# Fitting a nanobody to a Phascolarctobacterium cupin

How do you get a grip on a surface that offers so many small side chains? Our target is a cupin from Phascolarctobacterium, and the site combines strands with loops rich in glycine and alanine, interspersed with aromatic and charged residues. A binder has to bury nonpolar surface here while finding partners for the polar groups it covers.

Here is the target, possibly one domain of the full protein: MAVPAFAAESAPLHQTVKSLQKLEVKSAGNEHFTGEVVTAALYGPQAPSKSYAATVTFSPGARTYWHIHEMGQTLIVTEGTGWTQEWGKKPVMLKPGDIARCPPGVKHWHGGSAKMSMTHIALSEAGGTVTWLEPVSDEDYPKD

And here is our starting nanobody: EVQLVESGGGLVQAGGSLRLSCVASGIIVRQSLIAWYRQPPGNERDWVATIWETFIDYADSVKGRFTVSRDNAKNTLYLQMNSLEPEDTATYYCWDLYGEIWGQGTLVTVSS

Predicted structure:
């Protein structure tokens, strides 16, 4: 019996390069956000890695509800100004280049500033639960 | 405009099987990071499974019993649930992780 003359194996993986300007943007919806928030996927998991990433853009005054990531969450600010806050602590203003790292189990929120939008990359691990909690009220939200 | 609609829930006896569907409109399932979650009565939502392209991962409690699949022509995600146990009783949701869009949920009740 002759051995097949063709390679039946899958193609090797190759590097890809994407431009942020060409990413498709989606609304984040309203279930767990105040104001207008949009996201764009950067990449999804690829075995053996479980990491995934997106950009998230908050309109002025827009923000997440309070929430907890079982696997933690890392934010890298790329544009604008915004806020993040750990429960029980004062809000921290975010600016481009800032890195906000929220450990597993920590209640926090993040969003744009009252006067300016904010864009950050969100880095996450697949396979955990996100626990969404209460909204960040206008009274608790920093006006500046 | 963007919707995720779960269906296929119902009452099933322990050891039985059930297949849930999540039909999407306004997004392309093949190009989305989607997960199944469940909320047992009186409890918080728990992660069940995640699918992205060819990547699929499951919570330890369902590995070997549950299988996620996708029908791109129908823009539909499926959750095949086998060897069901009373602990699997919950409302099951699909969720687009990037868009933060949830479905309305479908109730699964597993009786002993």
């Amino acid at each position: 019996m002759a051995v097949p003359a063709f390679a039946a194996e899958s193609a090797p993986l190759h590097q890809t390069v994407k431009s942020l300007q060409k990413l498709e943007v989606k609304s984040a919806g309203n279930e767990h956000f105040t104001g207008e928030v949009v996201t764009a996927a950067l990449y999804g998991p690829q075995a053996p890695s479980k990491s995934y990433a997106a950009t998230v853009t908050f309109s002025p005054g827009a923000r997440t509800y309070w929430h907890i990531h079982e696997m933690g969450q890392t934010l890298i600010v790329t544009e604008g100004t915004g806020w993040t806050q750990e429960w029980g602590k004062k809000p921290v203003m975010l600016k481009p280049g800032d890195i906000a790292r929220c450990p597993p189990g920590v209640k926090h929120w993040h969003g744009g500033s009252a006067k300016m939008s904010m864009t950050h990359i969100a880095l996450s691990e697949a396979g955990g639960t996100v626990t969404w909690l209460e909204p960040v009220s206008d009274e608790d939200y920093p006006k500046d | 405009e963007v919707q995720l609609v779960e269906s296929g829930g119902g009452l099933v006896q322990a050891g039985g099987s059930l297949r849930l569907s999540c039909v999407a409109s306004g997004i392309i399932v093949r190009q989305s990071l989607i997960a199944w979650y469940r909320q047992p009565p009186g409890n918080e939502r728990d992660w069940v499974a995640t699918i992205w392209e060819t990547f699929i991962d499951y919570a330890d409690s369902v590995k070997g019993r549950f299988t996620v699949s996708r029908d791109n022509a129908k823009n539909t995600l499926y959750l095949q649930m086998n060897s069901l146990e009373p602990e699997d009783t919950a409302t099951y949701y699909c969720w687009d992780l990037y868009g933060e869009i949830w479905g309305q949920g479908t109730l699964v009740t597993v009786s002993s």

All structures and outcomes are computed, with each effect judged by comparing how predicted interfaces score, and nothing is measured. Numbering runs sequentially along each chain and follows no antibody scheme. Each trial makes replacements in the nanobody and is compared with the best design so far, which we call the reference.

## Trial 1. p.Asp57Glu

We begin in CDR2, lengthening an acidic side chain by one methylene. The starting design has no reliable predicted placement on the target, so we cannot say what Asp57 touches.

The variant is inferior by the score. It has no dependable placement either, leaving no contacts to explain the result.

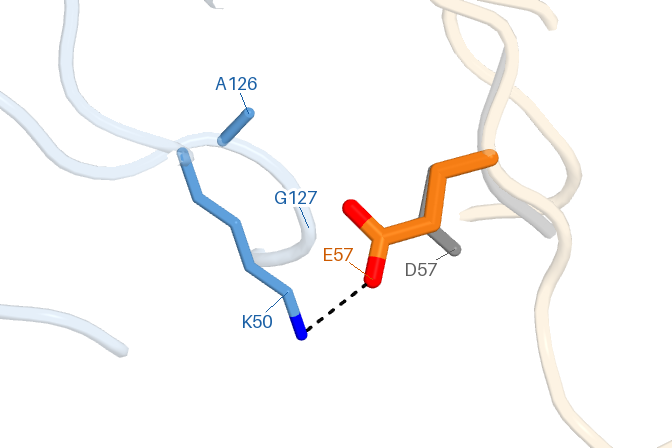
Close-up of p.Asp57Glu with target Lys50, Ala126 and Gly127, showing the old side chain in gray, the new one in orange and target residues in blue. Throughout, dashed lines are the polar contacts of just the one model drawn; the description keeps to bonds found in a majority of the models.

## Trial 2. p.Phe55Leu

Still in CDR2, we trade an aromatic ring, whose partners are unknown, for a branched aliphatic group.

Predicted affinity decreases. The binding geometry remains uncertain, so we cannot tie the loss to any contact.

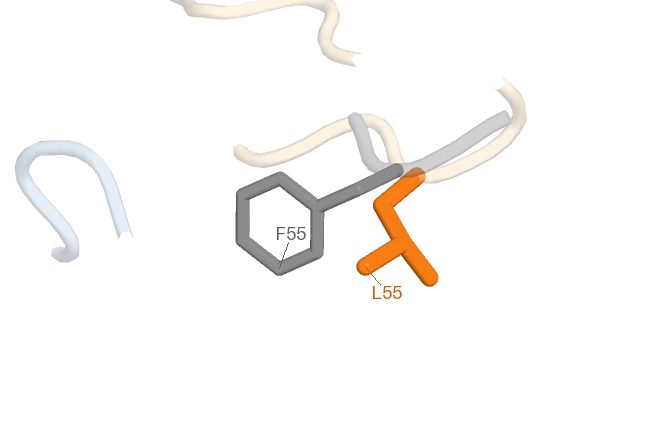
Close-up of p.Phe55Leu, with the old binder laid onto the new pose and no target residue near enough to draw.

## Trial 3. p.Leu97Ser

Now we move to CDR3, where Leu97, also without assignable partners, gives way to a small polar residue.

This replacement is predicted to destabilize the complex. Serine has less nonpolar surface to bury, but without a trustworthy pose that explanation is a guess.

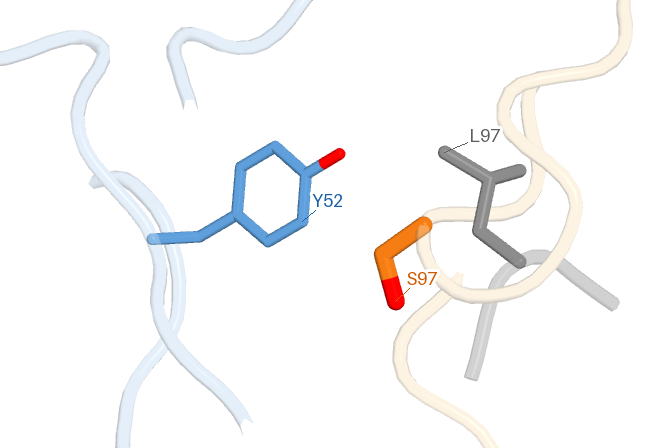
Close-up of p.Leu97Ser with target Tyr52.

## Trial 4. p.Leu33Phe + p.Phe55Trp

Here we enlarge two side chains, one in CDR1 and one in CDR2. Neither original residue has contacts we can trust.

By the score, the pair is inferior. The nanobody still finds no clear position, and we cannot separate the two effects. The starting design remains our reference.

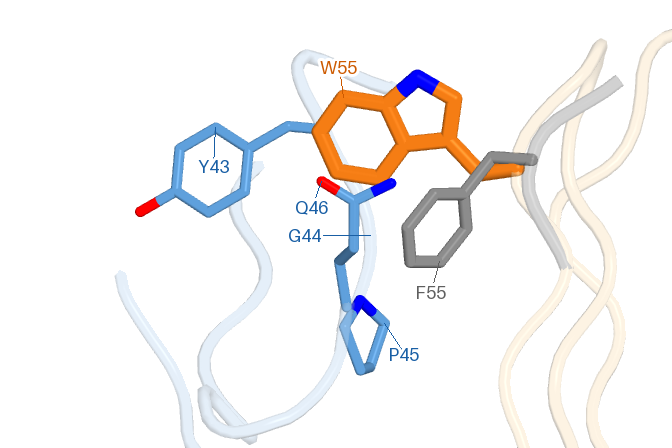
Close-up of p.Phe55Trp with target Tyr43, Gly44, Pro45 and Gln46, the old binder laid onto the new pose.

## Trial 5. p.Tyr98Met

Back in CDR3, a rigid phenol with no established partners becomes a flexible thioether.

Predicted affinity increases greatly, and we now have a confident pose. Met98 rests against target Ala41, Tyr52 and Ala54, all on strands. Two alanines beside an aromatic ring make a shallow nonpolar patch, and methionine can probably bend to fit it in a way tyrosine cannot. This variant becomes the reference.

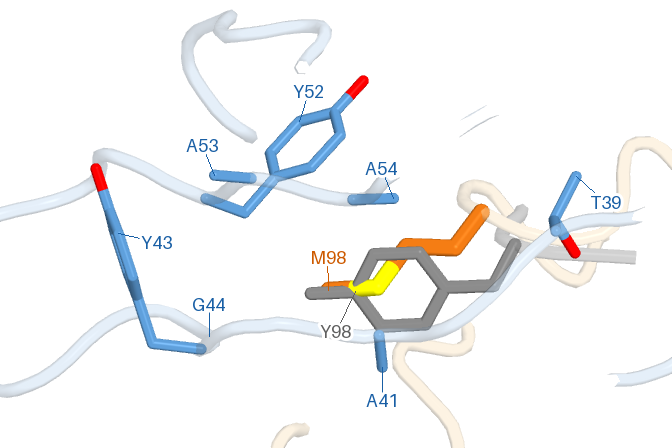
Close-up of p.Tyr98Met with target residues including Ala41, Tyr43, Tyr52 and Ala54.

## Trial 6. p.Ile27Val + p.Ser32Asn

In CDR1, Ile27 and Ser32 each just graze target Lys26. We shorten the first and give the second an amide.

The combination is predicted to destabilize the complex. Val27 still brushes Lys26, and Asn32 gains a hydrogen bond to it, so the contacts do not explain the decline. An exposed lysine is already well served by water, and a new bond to it may be worth little.

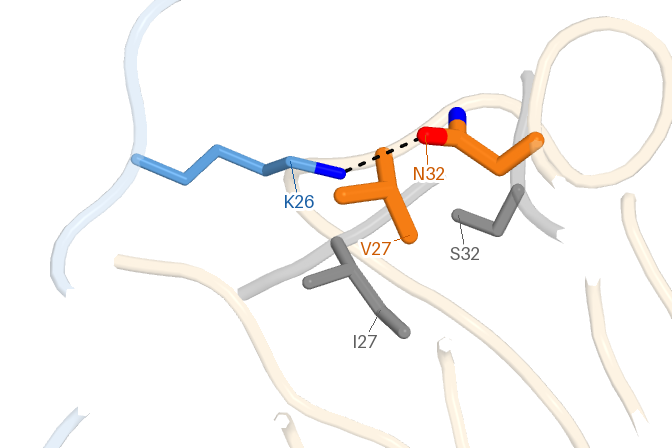
Close-up of p.Ile27Val + p.Ser32Asn with target Lys26.

## Trial 7. p.Ile27Val + p.Leu33Arg

We again shorten Ile27, at the fringe near target Lys26. We also put a positive charge in place of Leu33, which lies against target Pro45 and Tyr52.

Predicted affinity falls sharply, and the pose is no longer reliable. Arginine is the natural suspect, since it brings charge to a nonpolar contact and the pose survives Val27 in trial 6. Still, neither replacement is tested alone.

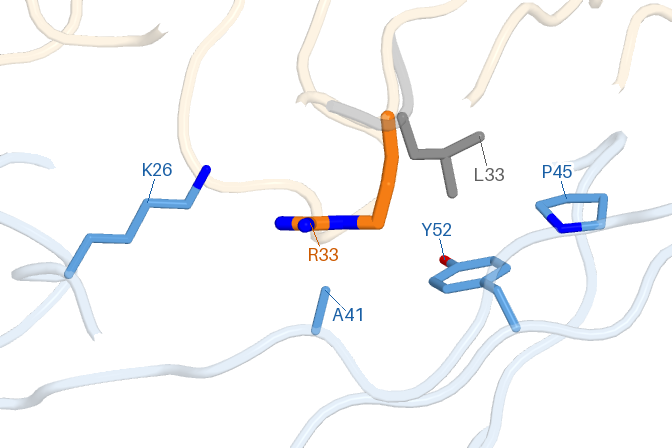
Close-up of p.Leu33Arg with target Lys26, Ala41, Pro45 and Tyr52.

## Trial 8. p.Ser32Ala

This time we remove just one hydroxyl, from the CDR1 serine that skims target Lys26.

The variant is far inferior by the score and loses its defined placement. So faint a contact cannot account for that. Perhaps serine helps shape its own loop, a role that asparagine might fill only partly and alanine poorly.

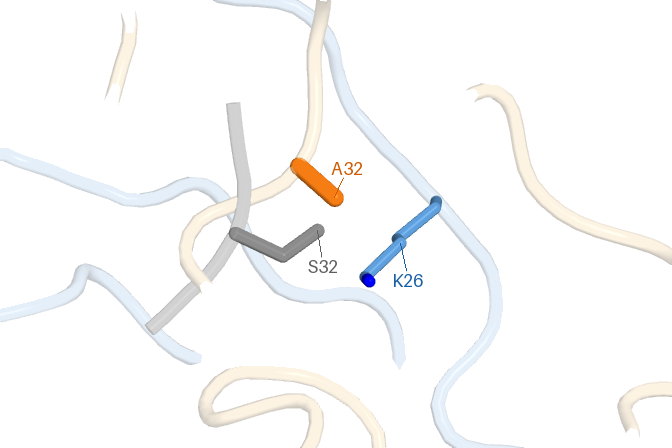
Close-up of p.Ser32Ala with target Lys26.

## Trial 9. p.Ile27Val + p.Phe55Trp

Ile27, with its glancing contact to target Lys26, again becomes valine. Alongside it we enlarge Phe55, which sits on the target loop at Pro45, Gln46 and Ala47.

Together they are predicted to destabilize the complex severely, and no convincing pose remains. The indole may be too large for this spot, although Val27 could share the blame. Leucine also falls short at position 55 in the starting design, hinting that phenylalanine's shape matters. Our reference still carries only p.Tyr98Met.

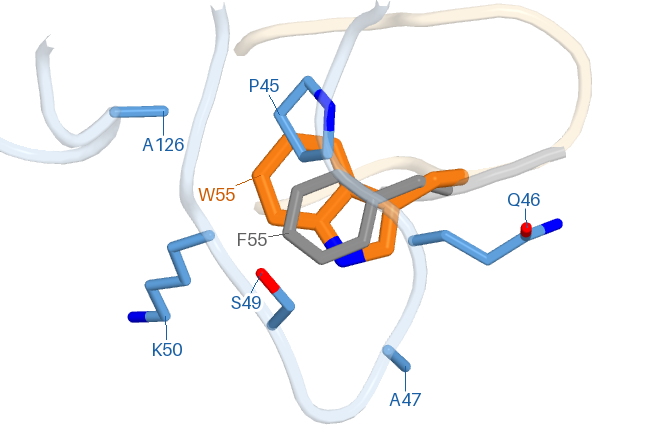
Close-up of p.Phe55Trp with target residues including Pro45, Gln46, Ala47 and Lys50.

## Trial 10. p.Trp52Phe

The nanobody's Trp52, in CDR2, covers target Tyr43, Gly44 and Pro45. We give it a smaller ring.

The result is far superior by the score. Phe52 keeps Gly44 and Pro45 but lets go of Tyr43, and Phe55 leaves target Gln46.

Now look at the nanobody's framework. Tyr37 gives up its contacts with target Gly128 and hydrogen-bonds to the backbone of Val130, while Glu44 gains packing against target Thr131 and Trp47 against Gly128. The smaller ring plausibly lets the whole nanobody settle into a better fit. We carry p.Trp52Phe forward.

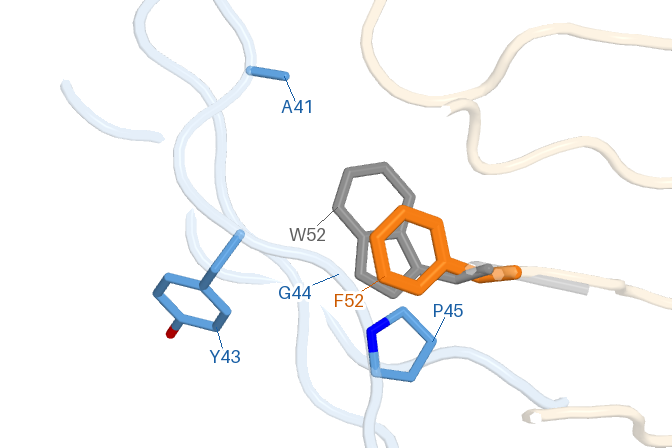
Close-up of p.Trp52Phe with target Ala41, Tyr43, Gly44 and Pro45.

## Trial 11. p.Glu100Arg

In CDR3, Glu100 leans on target Phe33 and shares a backbone-to-backbone hydrogen bond with target Gly29. We reverse its charge.

Predicted affinity decreases steeply. Arg100 still meets Phe33, but the Gly29 bond is gone. Elsewhere, Tyr37 switches its hydrogen bond from target Val130 back to Gly128, and Phe55 loses touch with target Ala126. Since a side chain replacement breaks a backbone bond, we can infer that the long, charged arginine displaces the loop.

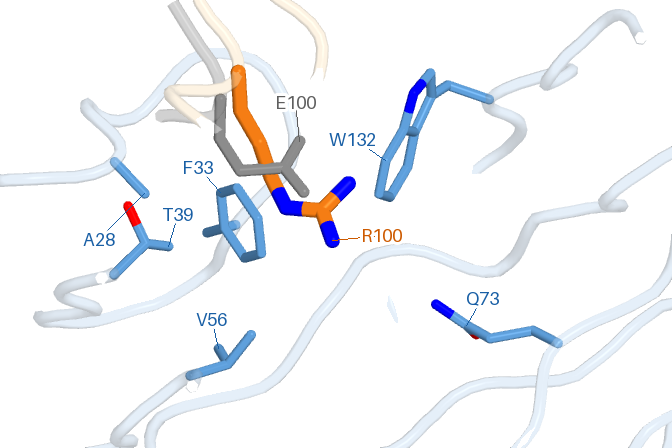
Close-up of p.Glu100Arg with target residues including Ala28, Phe33, Thr39 and Trp132.

## Trial 12. p.Leu97Glu + p.Glu100Leu

These two CDR3 positions exchange side chains. Beforehand, Leu97 packs against target Tyr52, while Glu100 contacts Phe33 and bonds to Gly29 through its backbone.

The exchange is predicted to stabilize the complex. Glu97 keeps the packing against Tyr52 and adds a hydrogen bond to it. Leu100 preserves both earlier interactions and also reaches target Thr39. In return, Trp95 loses contact with target Val130, and Met98 loses a backbone hydrogen bond to Thr39.

Glutamate probably has the length both to lie along the tyrosine and to bond with it, which the serine of trial 3 would lack. Leucine, meanwhile, seems a better neighbor for Phe33 than either charged residue. We cannot divide the credit, and both replacements enter the reference.

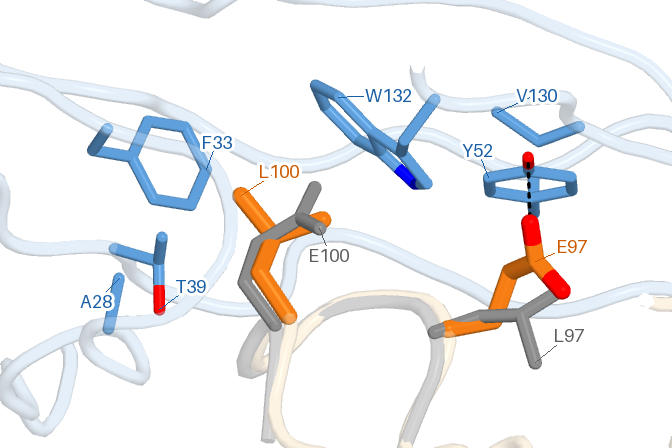
Close-up of p.Leu97Glu + p.Glu100Leu with target residues including Phe33, Thr39 and Tyr52.

## Trial 13. p.Phe52Val

We return to Phe52, resting on target Gly44 and Pro45, and substitute a short, branched side chain.

By the score this is far inferior, and the placement becomes uncertain. Valine is nonpolar, but it probably lacks the reach and flat face needed to cover the glycine and proline.

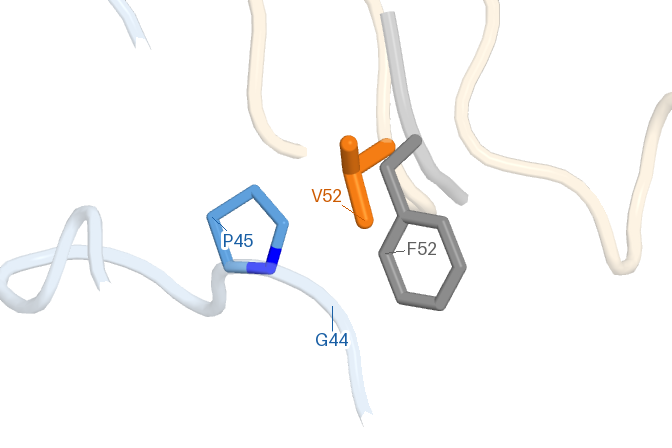
Close-up of p.Phe52Val with target Gly44 and Pro45, the variant laid onto the earlier design's pose.

## Trial 14. p.Asp57Tyr

In the reference, Asp57 forms a salt bridge with target Lys50. We put a neutral aromatic residue there.

Predicted affinity decreases. Tyr57 hydrogen-bonds to Lys50 and lies against both it and Gly127, but these contacts apparently do not repay the lost ion pair. Charge may not be the whole story, because glutamate is also inferior in trial 1, albeit without a reliable pose.

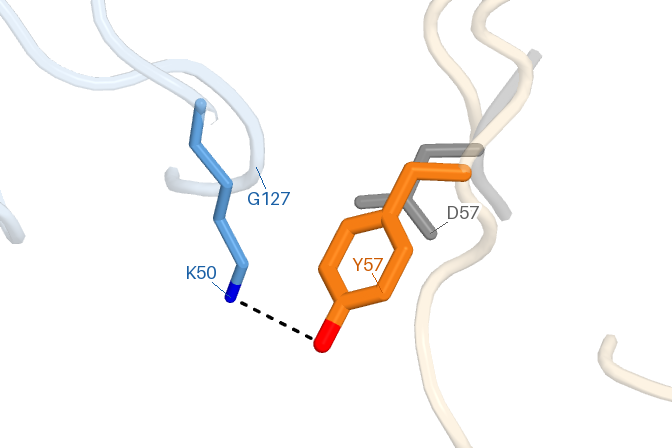
Close-up of p.Asp57Tyr with target Lys50 and Gly127.

## Trial 15. p.Phe52Lys

Here the ring that covers target Gly44 and Pro45 gives way to a flexible, positively charged chain.

The replacement is predicted to destabilize the complex strongly, leaving no dependable pose. Lysine offers no flat face, and its charge probably finds no partner on this stretch of loop. The reference stays as it is.

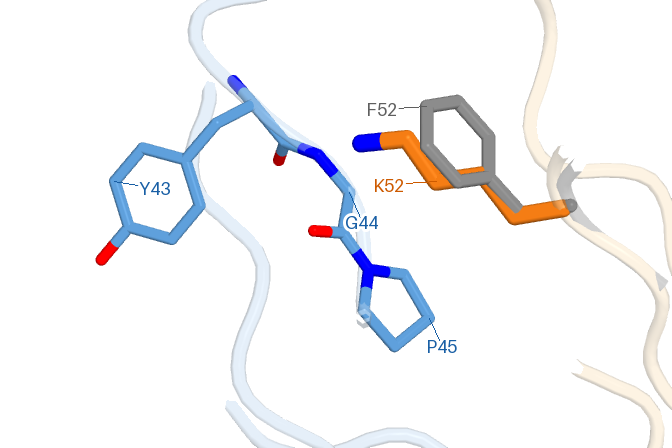
Close-up of p.Phe52Lys with target Tyr43, Gly44 and Pro45, the variant laid onto the earlier design's pose.

## What this target asks of a binder

The best design comes from trial 12 and carries p.Trp52Phe + p.Leu97Glu + p.Tyr98Met + p.Glu100Leu. It is far superior to the start by the score, with a confidently predicted interface.

Its sequence is: EVQLVESGGGLVQAGGSLRLSCVASGIIVRQSLIAWYRQPPGNERDWVATIFETFIDYADSVKGRFTVSRDNAKNTLYLQMNSLEPEDTATYYCWDEMGLIWGQGTLVTVSS

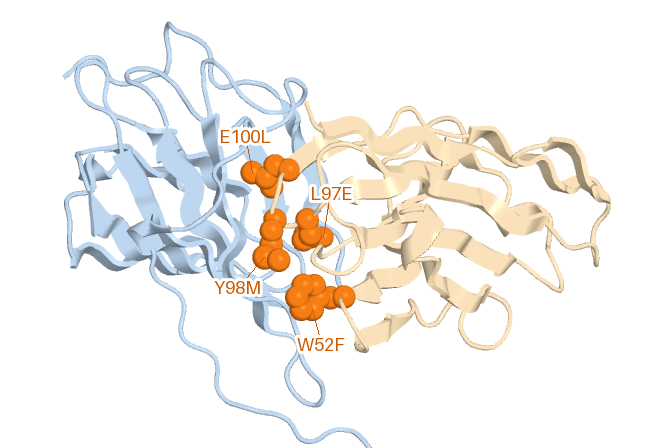
The whole final complex, with the target pale blue, the binder pale orange and side chains that differ from the start as orange spheres.

So what do the predictions favor? In CDR3, they favor a flexible nonpolar residue, Met98, over target Ala41, Tyr43, Tyr52 and Ala54. Beside it, Glu97 and Leu100 are favored as a pair, one bonding to target Tyr52 and the other packing against Phe33 and Thr39 while keeping the backbone bond to Gly29.

Around target Pro45, they favor nonpolar side chains of moderate size: Leu33, Phe52 and Phe55. Position 52 gives the clearest evidence, with phenylalanine preferred to tryptophan, valine and lysine. Nearby, the short, acidic Asp57 pairs with target Lys50.

The framework contributes too, although no trial varies it. Tyr37, Glu44 and Trp47 engage the target from Gly127 to Thr131, and Trp102 meets target Glu31 and His32.

Finally, the predictions argue against positive charge at binder positions 52 and 100, and probably 33. They also discourage tyrosine at 98, probably tryptophan at 55, and replacing Ser32, however lightly it touches the target.